# Reshaping a minibinder against ribosomal protein uL11

The target is large ribosomal subunit protein uL11.

Target sequence: MPPKKKKVTGLIKLQIQAGAANPAPPVGPALGQHGVNIMEFCKAYNAATESQRGWVIPVEITVYEDRSFTFITKTPPAAKMILKAAGVEKGSGEPHKTKVAKITRDQVREIATTKMPDLNANDLDQAEKIIAGTARSMGVTVEG

Starting minibinder: QYYEFLKSSPEVRRQFEAVEAKYNRKDDRAYDALLARIRRIEREISDGDSARREALIQRAREDFVRAQFRFWEQMMAEFAEILRAAQ

Computed backbone of the complex, before any changes:
Amino acid sequence: MPPKKKKVTGLIKLQIQAGAANPAPPVGPALGQHGVNIMEFCKAYNAATESQRGWVIPVEITVYEDRSFTFITKTPPAAKMILKAAGVEKGSGEPHKTKVAKITRDQVREIATTKMPDLNANDLDQAEKIIAGTARSMGVTVEG
Amino acid sequence: QYYEFLKSSPEVRRQFEAVEAKYNRKDDRAYDALLARIRRIEREISDGDSARREALIQRAREDFVRAQFRFWEQMMAEFAEILRAAQ
């Protein structure tokens, strides 16, 4: 016999500032309509996303019949992470001609580590190559 | 943020946890009251005006959401007091 699973009663998709969830709209009304303990969600979400402060993080929240919930978060797109690390708002319109910023190998490694679950990479070295390639395609130089 | 402060002060962490437990109990009671209110509405209006039934249920849910927001505000005020007293 399969193990008993809680019956899903709702699926909620939101985008929330990392580490900054609170009951204000749209979070409170979205969750409260499903009976979720908003305080517990905000606590769990803020703990899970603390390392990603500065980002707006998509979250998918599954609500069960006993008012419990689970959620998954998605990492920001690699391009946006590169721009933030480089301190610029946009990549180059002409990446081959005009370089707009620099990032270090340590920054590439940090981004690659965060993006590992979302990348088709077998190890960190591969992930770093993918991130570095993305940076170059947007006019961001990788130093080191 | 206060999360990092909690890691560095076990006494403050214990006080925060007690406040959280208090407000989780208030939320549980408010949810049970919401369910009881919905069951009453469904019993008393089940054969009648479905639009009125749905409106009353929606109002009950909105009241519950407002209570949760008030609990959050009160909880955050208690956290702030704990932090002030710890200085």
């Amino acid at each position: 016999m399969p193990p008993k699973k809680k019956k899903v009663t709702g699926l909620i998709k939101l985008q929330i500032q990392a580490g900054a969830a609170n009951p204000a709209p749209p979070v409170g009304p979205a969750l409260g309509q499903h009976g979720v303990n908003i305080m517990e969600f905000c606590k769990a979400y803020n703990a899970a996303t603390e390392s990603q402060r500065g980002w707006v993080i998509p979250v998918e929240i599954t609500v069960y019949e006993d008012r419990s919930f689970t959620f998954i978060t998605k990492t920001p797109p690699a391009a946006k992470m590169i721009l933030k690390a480089a301190g610029v708002e946009k990549g180059s319109g002409e990446p081959h001609k005009t370089k707009v910023a620099k990032i270090t190998r340590d920054q590439v490694r940090e981004i690659a580590t965060t993006k590992m679950p979302d990348l088709n990479a077998n190890d960190l070295d591969q992930a770093e190559k993918i991130i570095a390639g993305t940076a170059r395609s947007m006019g961001v130089t990788v130093e080191g | 943020q206060y999360y990092e402060f909690l890691k560095s002060s076990p006494e403050v962490r214990r006080q925060f946890e007690a406040v959280e437990a208090k407000y989780n109990r208030k939320d549980d009671r408010a949810y049970d009251a919401l369910l009881a209110r919905i069951r009453r509405i469904e019993r008393e209006i089940s054969d009648g005006d479905s639009a009125r039934r749905e409106a009353l249920i929606q109002r009950a849910r909105e009241d519950f959401v407002r209570a949760q927001f008030r609990f959050w505000e009160q909880m955050m005020a208690e956290f702030a007091e704990i932090l002030r007293a710890a200085q």

All structures and changes in binding described here are computed predictions, and none has been measured.

## Helix 2 and its neighbors

The first step makes two swaps in the binder's second helix: E to W at position 20 and D to S at position 27. E20 forms a salt bridge with the target's K43. D27 forms one with the target's R67, hydrogen bonds to N37 and rests against M39. Predicted recognition of the target is poorer, so the starting design stays. The variant has no reliable placement on the target. Losing acids that face positive charges is a plausible cause, though the two swaps can't be separated.

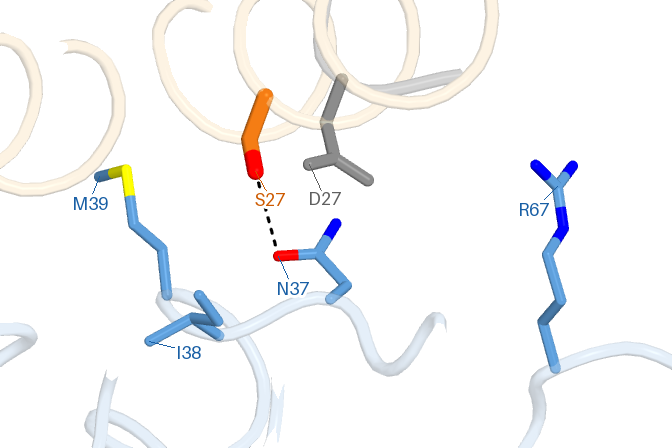
D to S at position 27 near the target's N37, M39 and R67, with the old side chain gray, the new one orange and target residues blue. Each close-up shows one of several predicted models, with close polar atoms joined by dashes; the discussion ignores those that don't recur across predictions.

Next comes Y to E at position 23, where the tyrosine lies against the target's M39. The computed binding call is essentially no change, and the swap isn't kept. E23 still touches M39, although the binder's D27 no longer does. The glutamate's short hydrocarbon stretch may be enough to stand in for the ring.

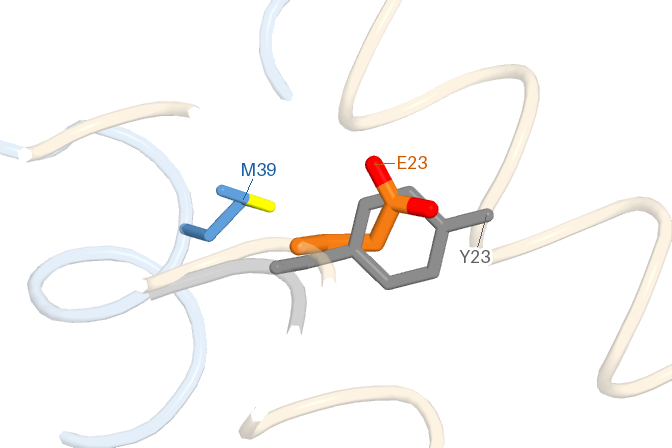
Y to E at position 23, with the target's M39.

The third step tries Y to W at position 31. This tyrosine sits against the target's G35 and R67. Relative to the starting design, the variant is predicted to bind worse, and it is dropped. Its position on the target is uncertain. A glycine lets a ring lie close to the backbone, and the larger indole may fit that space poorly.

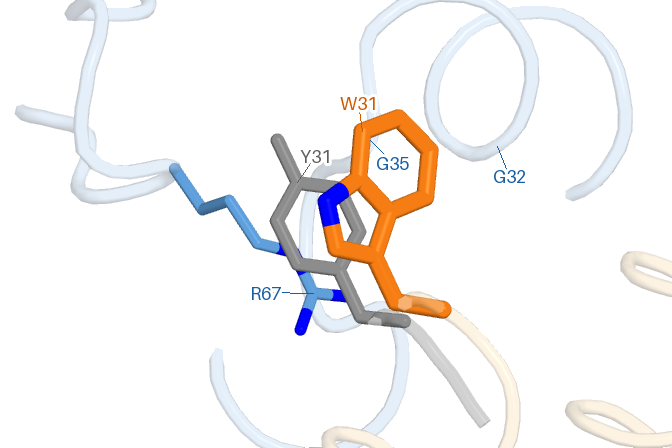
Y to W at position 31, with the target's G32, G35 and R67.

Three swaps follow together: Y to W at position 23 and, in helix 3, Q to F at position 68 and F to I at position 71. Y23 and F71 both touch the target's M39, while Q68 hydrogen bonds to the target's backbone at V36 and leans on I38. Predicted affinity falls steeply, and all three are discarded. No dependable complex emerges. Phenylalanine can't make the glutamine's hydrogen bond, which makes it one suspect among the three.

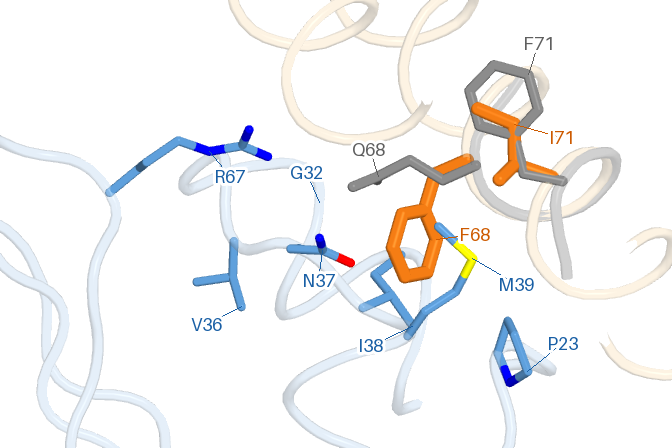
Q to F at position 68 and F to I at position 71, laid onto the earlier design's pose near the target's V36, I38 and M39.

The next step pairs Q to E at position 1 with D to L at position 28. Q1, at the start of the chain, just grazes the target's R53, and D28 forms a salt bridge with its R67. The pair is predicted to be strongly affinity-reducing and is set aside. The binding arrangement is unresolved. Leucine offers an arginine no counter-charge, so position 28 seems the likelier cause, but it isn't tested alone.

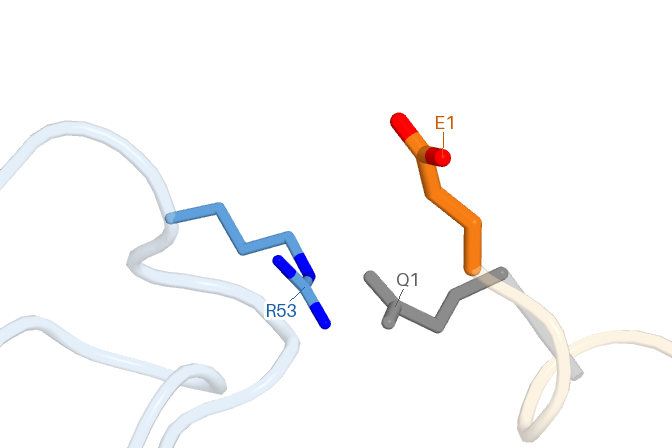
Q to E at position 1, with the target's R53.

## Contacts across the three helices

One step now touches every helix: Y to F at position 3, Y to F at position 23 and V to T at position 65. The old residues rest on the target's A47, M39 and G32, respectively. Following these swaps, predicted binding is enhanced, and this becomes the best design so far. F3 now lies against the target's E50, F23 stays on M39, and T65 meets G28 and P29. Neither tyrosine showed a hydrogen bond to the target, so their hydroxyls may be dispensable, and threonine keeps valine's compact, branched shape. No single swap can claim the gain.

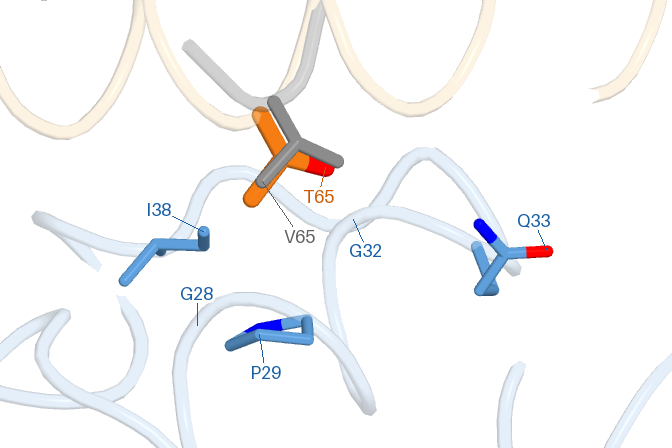
V to T at position 65, with the target's G28, P29 and G32.

On that design come Y to F at position 31, E to D at position 62 and F to W at position 71. Y31 lies on the target's G35 and R67, E62 brushes Q33, and F71 contacts M39. Modelled recognition of the target is much poorer, so none is kept. The variant can't be placed with any certainty. A missing hydroxyl, a shorter acid or a bulkier ring could each contribute.

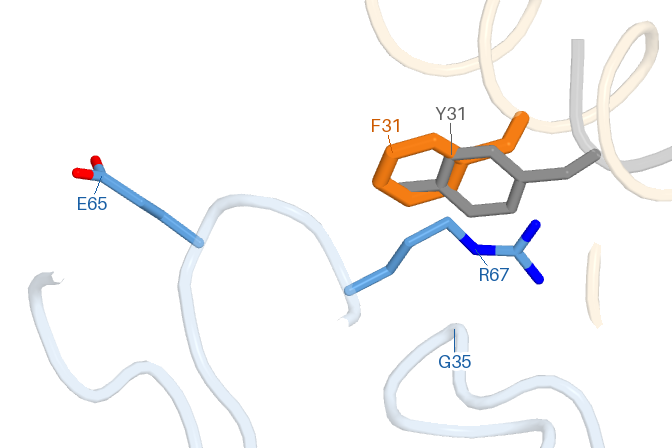
Y to F at position 31, with the target's G35, E65 and R67.

Then comes R to H at position 61, in helix 3. The arginine rests on the target's Q33 and hydrogen bonds to its backbone. The predicted binding call is a loss, and arginine stays. H61 makes the same contacts, so they don't explain the result. Arginine's longer reach or steadier positive charge may matter.

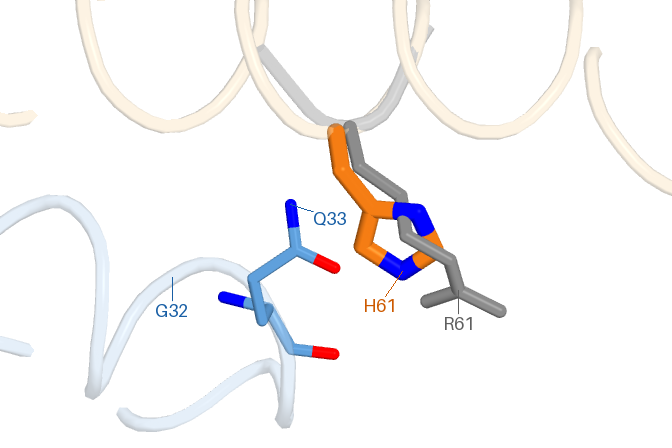
R to H at position 61, with the target's G32 and Q33.

## Around the target's M39 and P23

The next step combines F to M at position 23, D to M at position 27 and W to L at position 72. F23 touches the target's M39, D27 engages N37, M39 and R67, and W72 spreads over N22, P23, M39 and C42. Relative to the best design so far, the variant is expected to bind worse, and it is dropped. The binder sits differently: M23 only skims the target's M39, M27 only skims I38, and L72 lands on G28 and I38. Giving up polar anchors and a broad ring together may be what lets it shift.

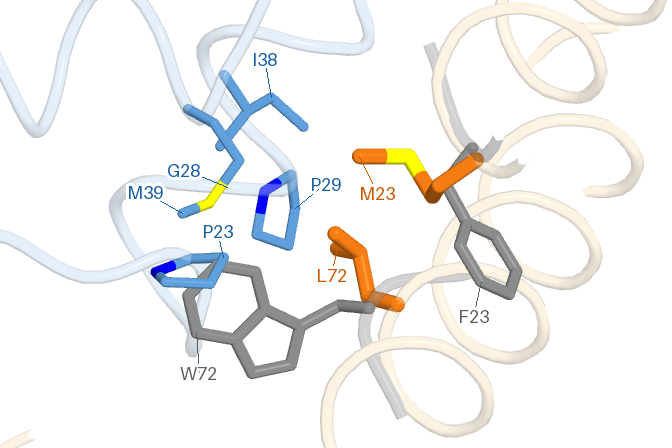
W to L at position 72 and F to M at position 23, with the old binder laid onto the new pose near the target's G28, I38 and M39.

A single swap follows, F to L at position 71, where the ring touches the target's M39. Predicted affinity stays about level, and F71 is retained. Leucine hardly reaches M39, which suggests that this contact adds little.

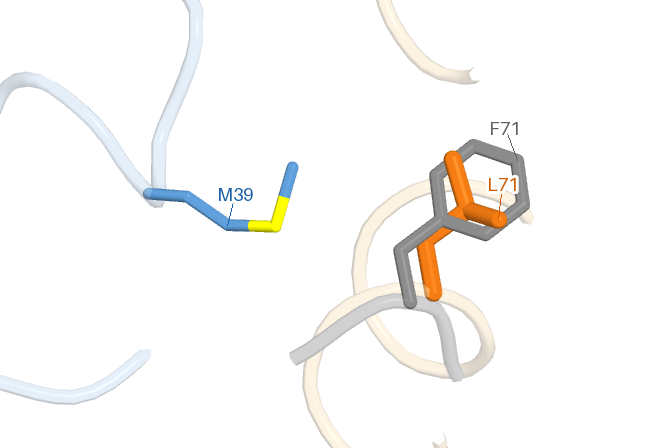
F to L at position 71, with the target's M39.

Also in helix 3 are Q to H at position 58 and F to L at position 69. Q58 lightly touches the target's Q33, and F69 rests on its P23. In the modelled complex, the pair is an affinity-reducing change, and neither carries forward. Both new residues keep the old contacts, leaving the cause unclear.

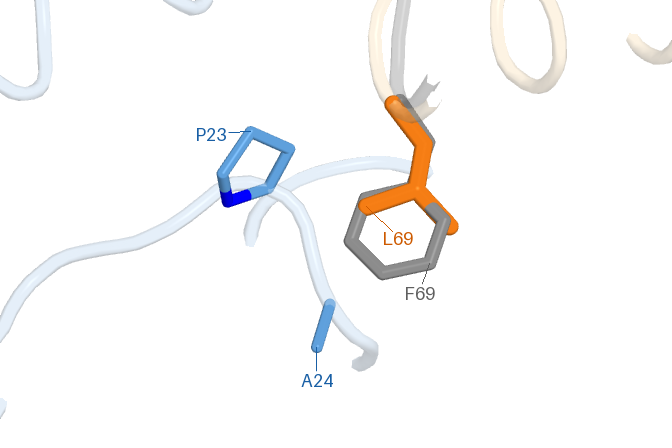
F to L at position 69, with the target's P23 and A24.

## The patch at the target's G35 and R67

Y to F at position 31 now runs alone, removing just the hydroxyl from the ring that lies on the target's G35 and R67. Following the swap, predicted binding is sharply reduced, so tyrosine stays. F31 touches the same residues, and Y31 shows no hydrogen bond to the target, so the contacts give no explanation. Still, the comparison points to the hydroxyl, and this swap could account for the earlier three-swap loss that included it.

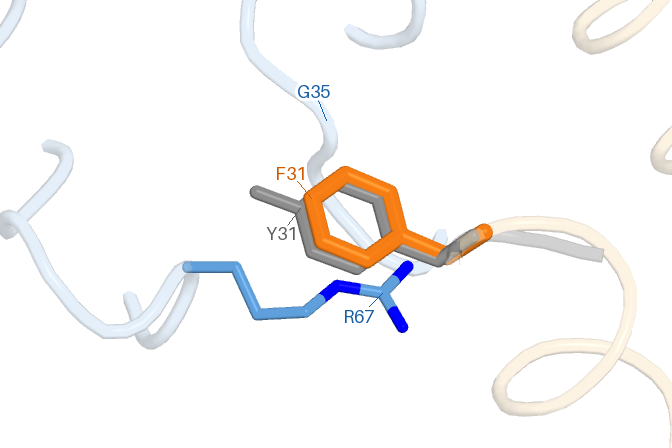
Y to F at position 31, with the target's G35 and R67.

The following step puts a smaller, polar ring against the same target residues, with Y to H at position 31. Computed recognition is poorer, and the swap is left behind. H31 also keeps both contacts. Histidine and tryptophan, each with a ring NH, bring milder losses than phenylalanine, so the site may prefer a polar group on a ring of tyrosine's dimensions.

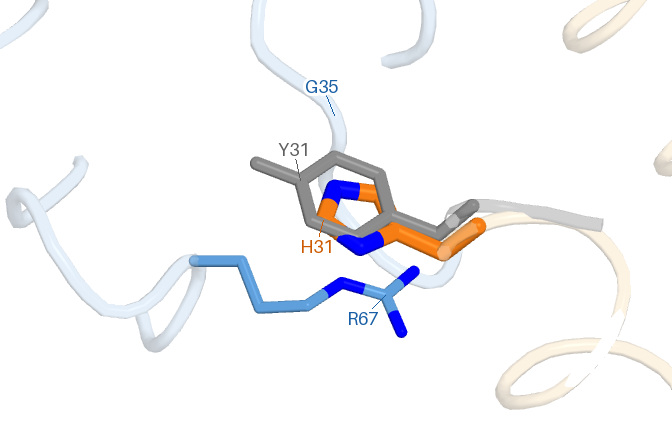
Y to H at position 31, with the target's G35 and R67.

Next are N to M at position 24, Y to Q at position 31 and R to N at position 61. N24 hydrogen bonds to the target's N37 and E40, Y31 covers G35 and R67, and R61 bonds to the backbone of Q33. The predicted binding call is a large loss, and the best design so far stands. No trustworthy docking is found. Methionine can't replace asparagine's hydrogen bonds, and the other two positions have already proved sensitive, so all three could contribute.

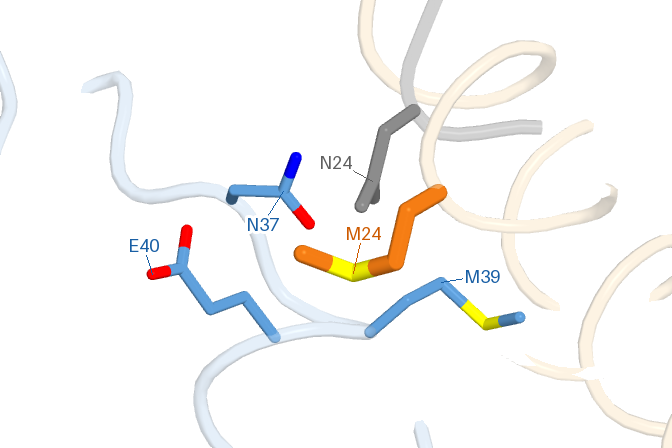
N to M at position 24, with the target's N37, M39 and E40.

## Helix 3 and the start of the chain

This step brings F to H at position 3, T to L at position 65 and W to M at position 72. F3 touches the target's E50, T65 meets G28 and P29, and W72 spans N22, P23, M39 and C42. The variant is predicted to bind far worse than the best design so far and is discarded. Its placement is in doubt. Leucine might crowd a close approach to the target's helix, and methionine lacks tryptophan's broad face, but no swap is isolated.

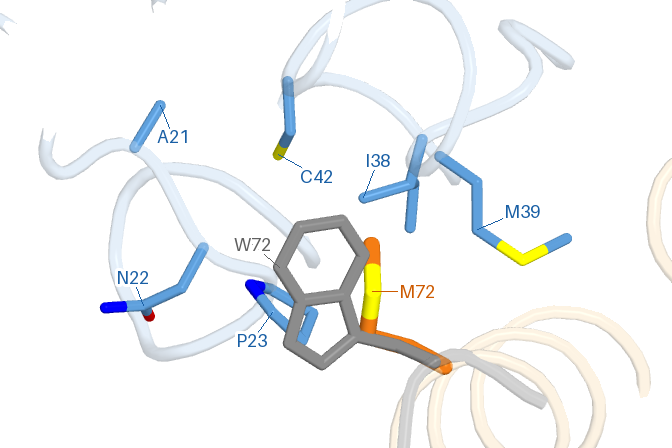
W to M at position 72, with the target's N22, P23, M39 and C42.

Then comes F to I at position 69, on its own, where the ring rests on the target's P23. Predicted affinity rises, making this the best design so far. I69 only grazes P23, and the binder's T65 loses touch with the target's G28 and P29, so added contact doesn't explain the gain. Isoleucine's shape may let the helix settle more comfortably. Size alone is a doubtful reason, since leucine here was part of a losing pair.

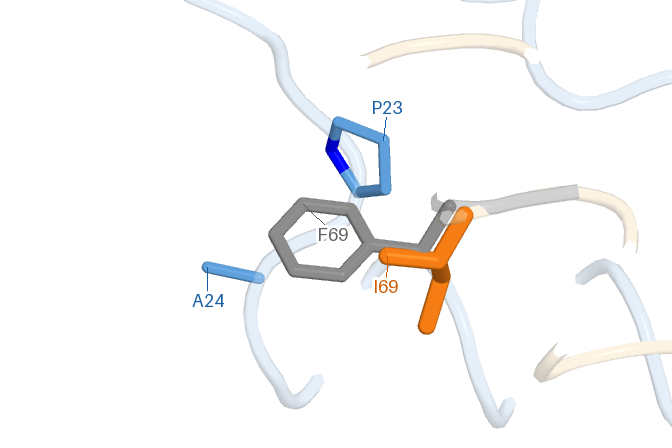
F to I at position 69, with the target's P23 and A24.

The next step makes Q to S at position 1 and M to S at position 75. Q1 brushes the target's R53, and M75 lies against its M39. The pair is predicted to be affinity-enhancing, and both swaps join the best design so far. S1 has no lasting contact with the target, S75 scarcely reaches M39, and the binder's W72 lets go of the target's C42. Again the contacts don't explain the gain. Less crowding near M39 is possible, but either swap could be responsible.

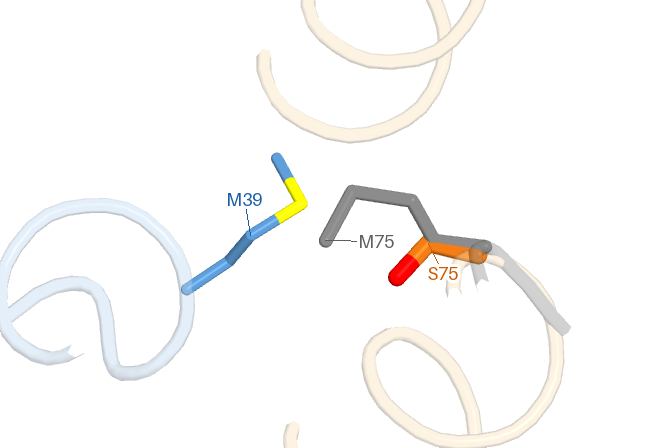
M to S at position 75, with the target's M39.

Two neighbors then change together: W to V at position 72 and E to W at position 73. W72 covers the target's N22, P23 and M39, while E73 has no regular partner on the target. Following these swaps, predicted binding is about unaltered, so they aren't adopted. V72 touches the target's P23 and I38, and W73 covers N22, P23 and A24. Elsewhere, the binder's R61 and T65 gain contacts, while N24 loses its hold on the target's E40 and D27 no longer rests against N37. The new tryptophan seems to take over part of the old one's job.

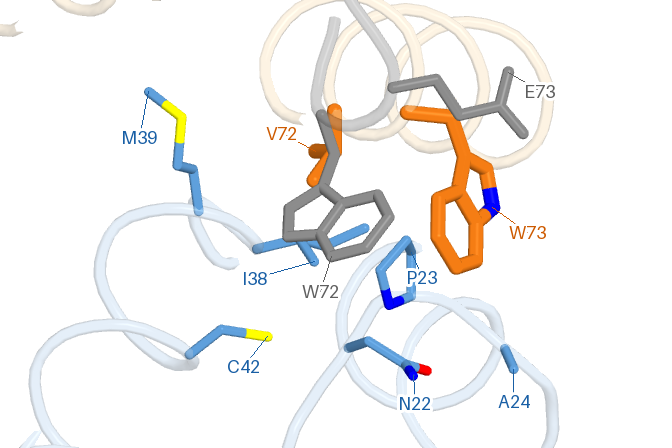
W to V at position 72 and E to W at position 73, with the target's N22, P23, A24 and I38.

## The finished interface

The best design overall carries S1, F3, F23, T65, I69 and S75. It is predicted to bind far better than the starting design, and its interface is modelled with confidence.

Final sequence: SYFEFLKSSPEVRRQFEAVEAKFNRKDDRAYDALLARIRRIEREISDGDSARREALIQRAREDFTRAQIRFWEQSMAEFAEILRAAQ

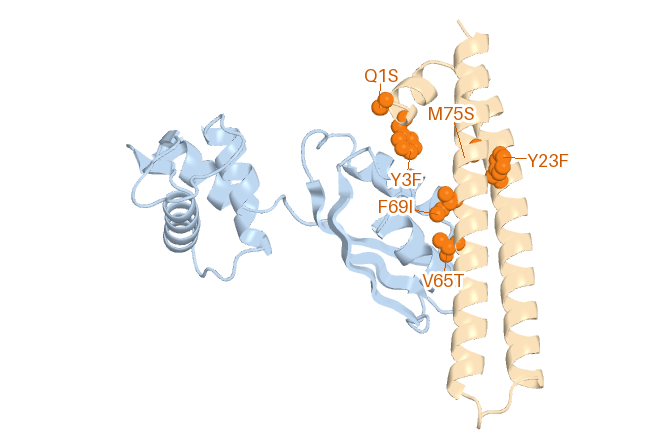
The whole final complex, with the target pale blue, the binder pale orange and side chains that differ from the start as orange spheres.

The predictions favor tyrosine at binder position 31, against the target's G35 and R67. This is the clearest preference, since F, H and W each do worse alone. Arginine is also preferred over histidine at position 61, although it makes no steady contact in the final model.

They also favor keeping the polar network: acids at positions 27 and 28 for the target's R67, an acid at position 20 for K43, asparagine at position 24 for N37 and E40, and glutamine at position 68 for the backbone of V36. Every variant that replaces one of these is predicted to bind worse, though each carries other swaps too.

Near the target's N22 and P23, the predictions favor a broad ring, from binder position 72 or possibly 73, with isoleucine at position 69. The best design also has compact threonine at position 65 against the target's G32 and phenylalanine at position 3 against A47, both adopted as part of a group. Around the target's M39, extra bulk looks unnecessary: position 23 accepts F or E, position 71 accepts L, and the best design has serine at position 75.

The swaps to avoid, on these predictions, are those that replace Y31, trade the polar anchors for greasy side chains, or remove W72 without another ring to cover its patch.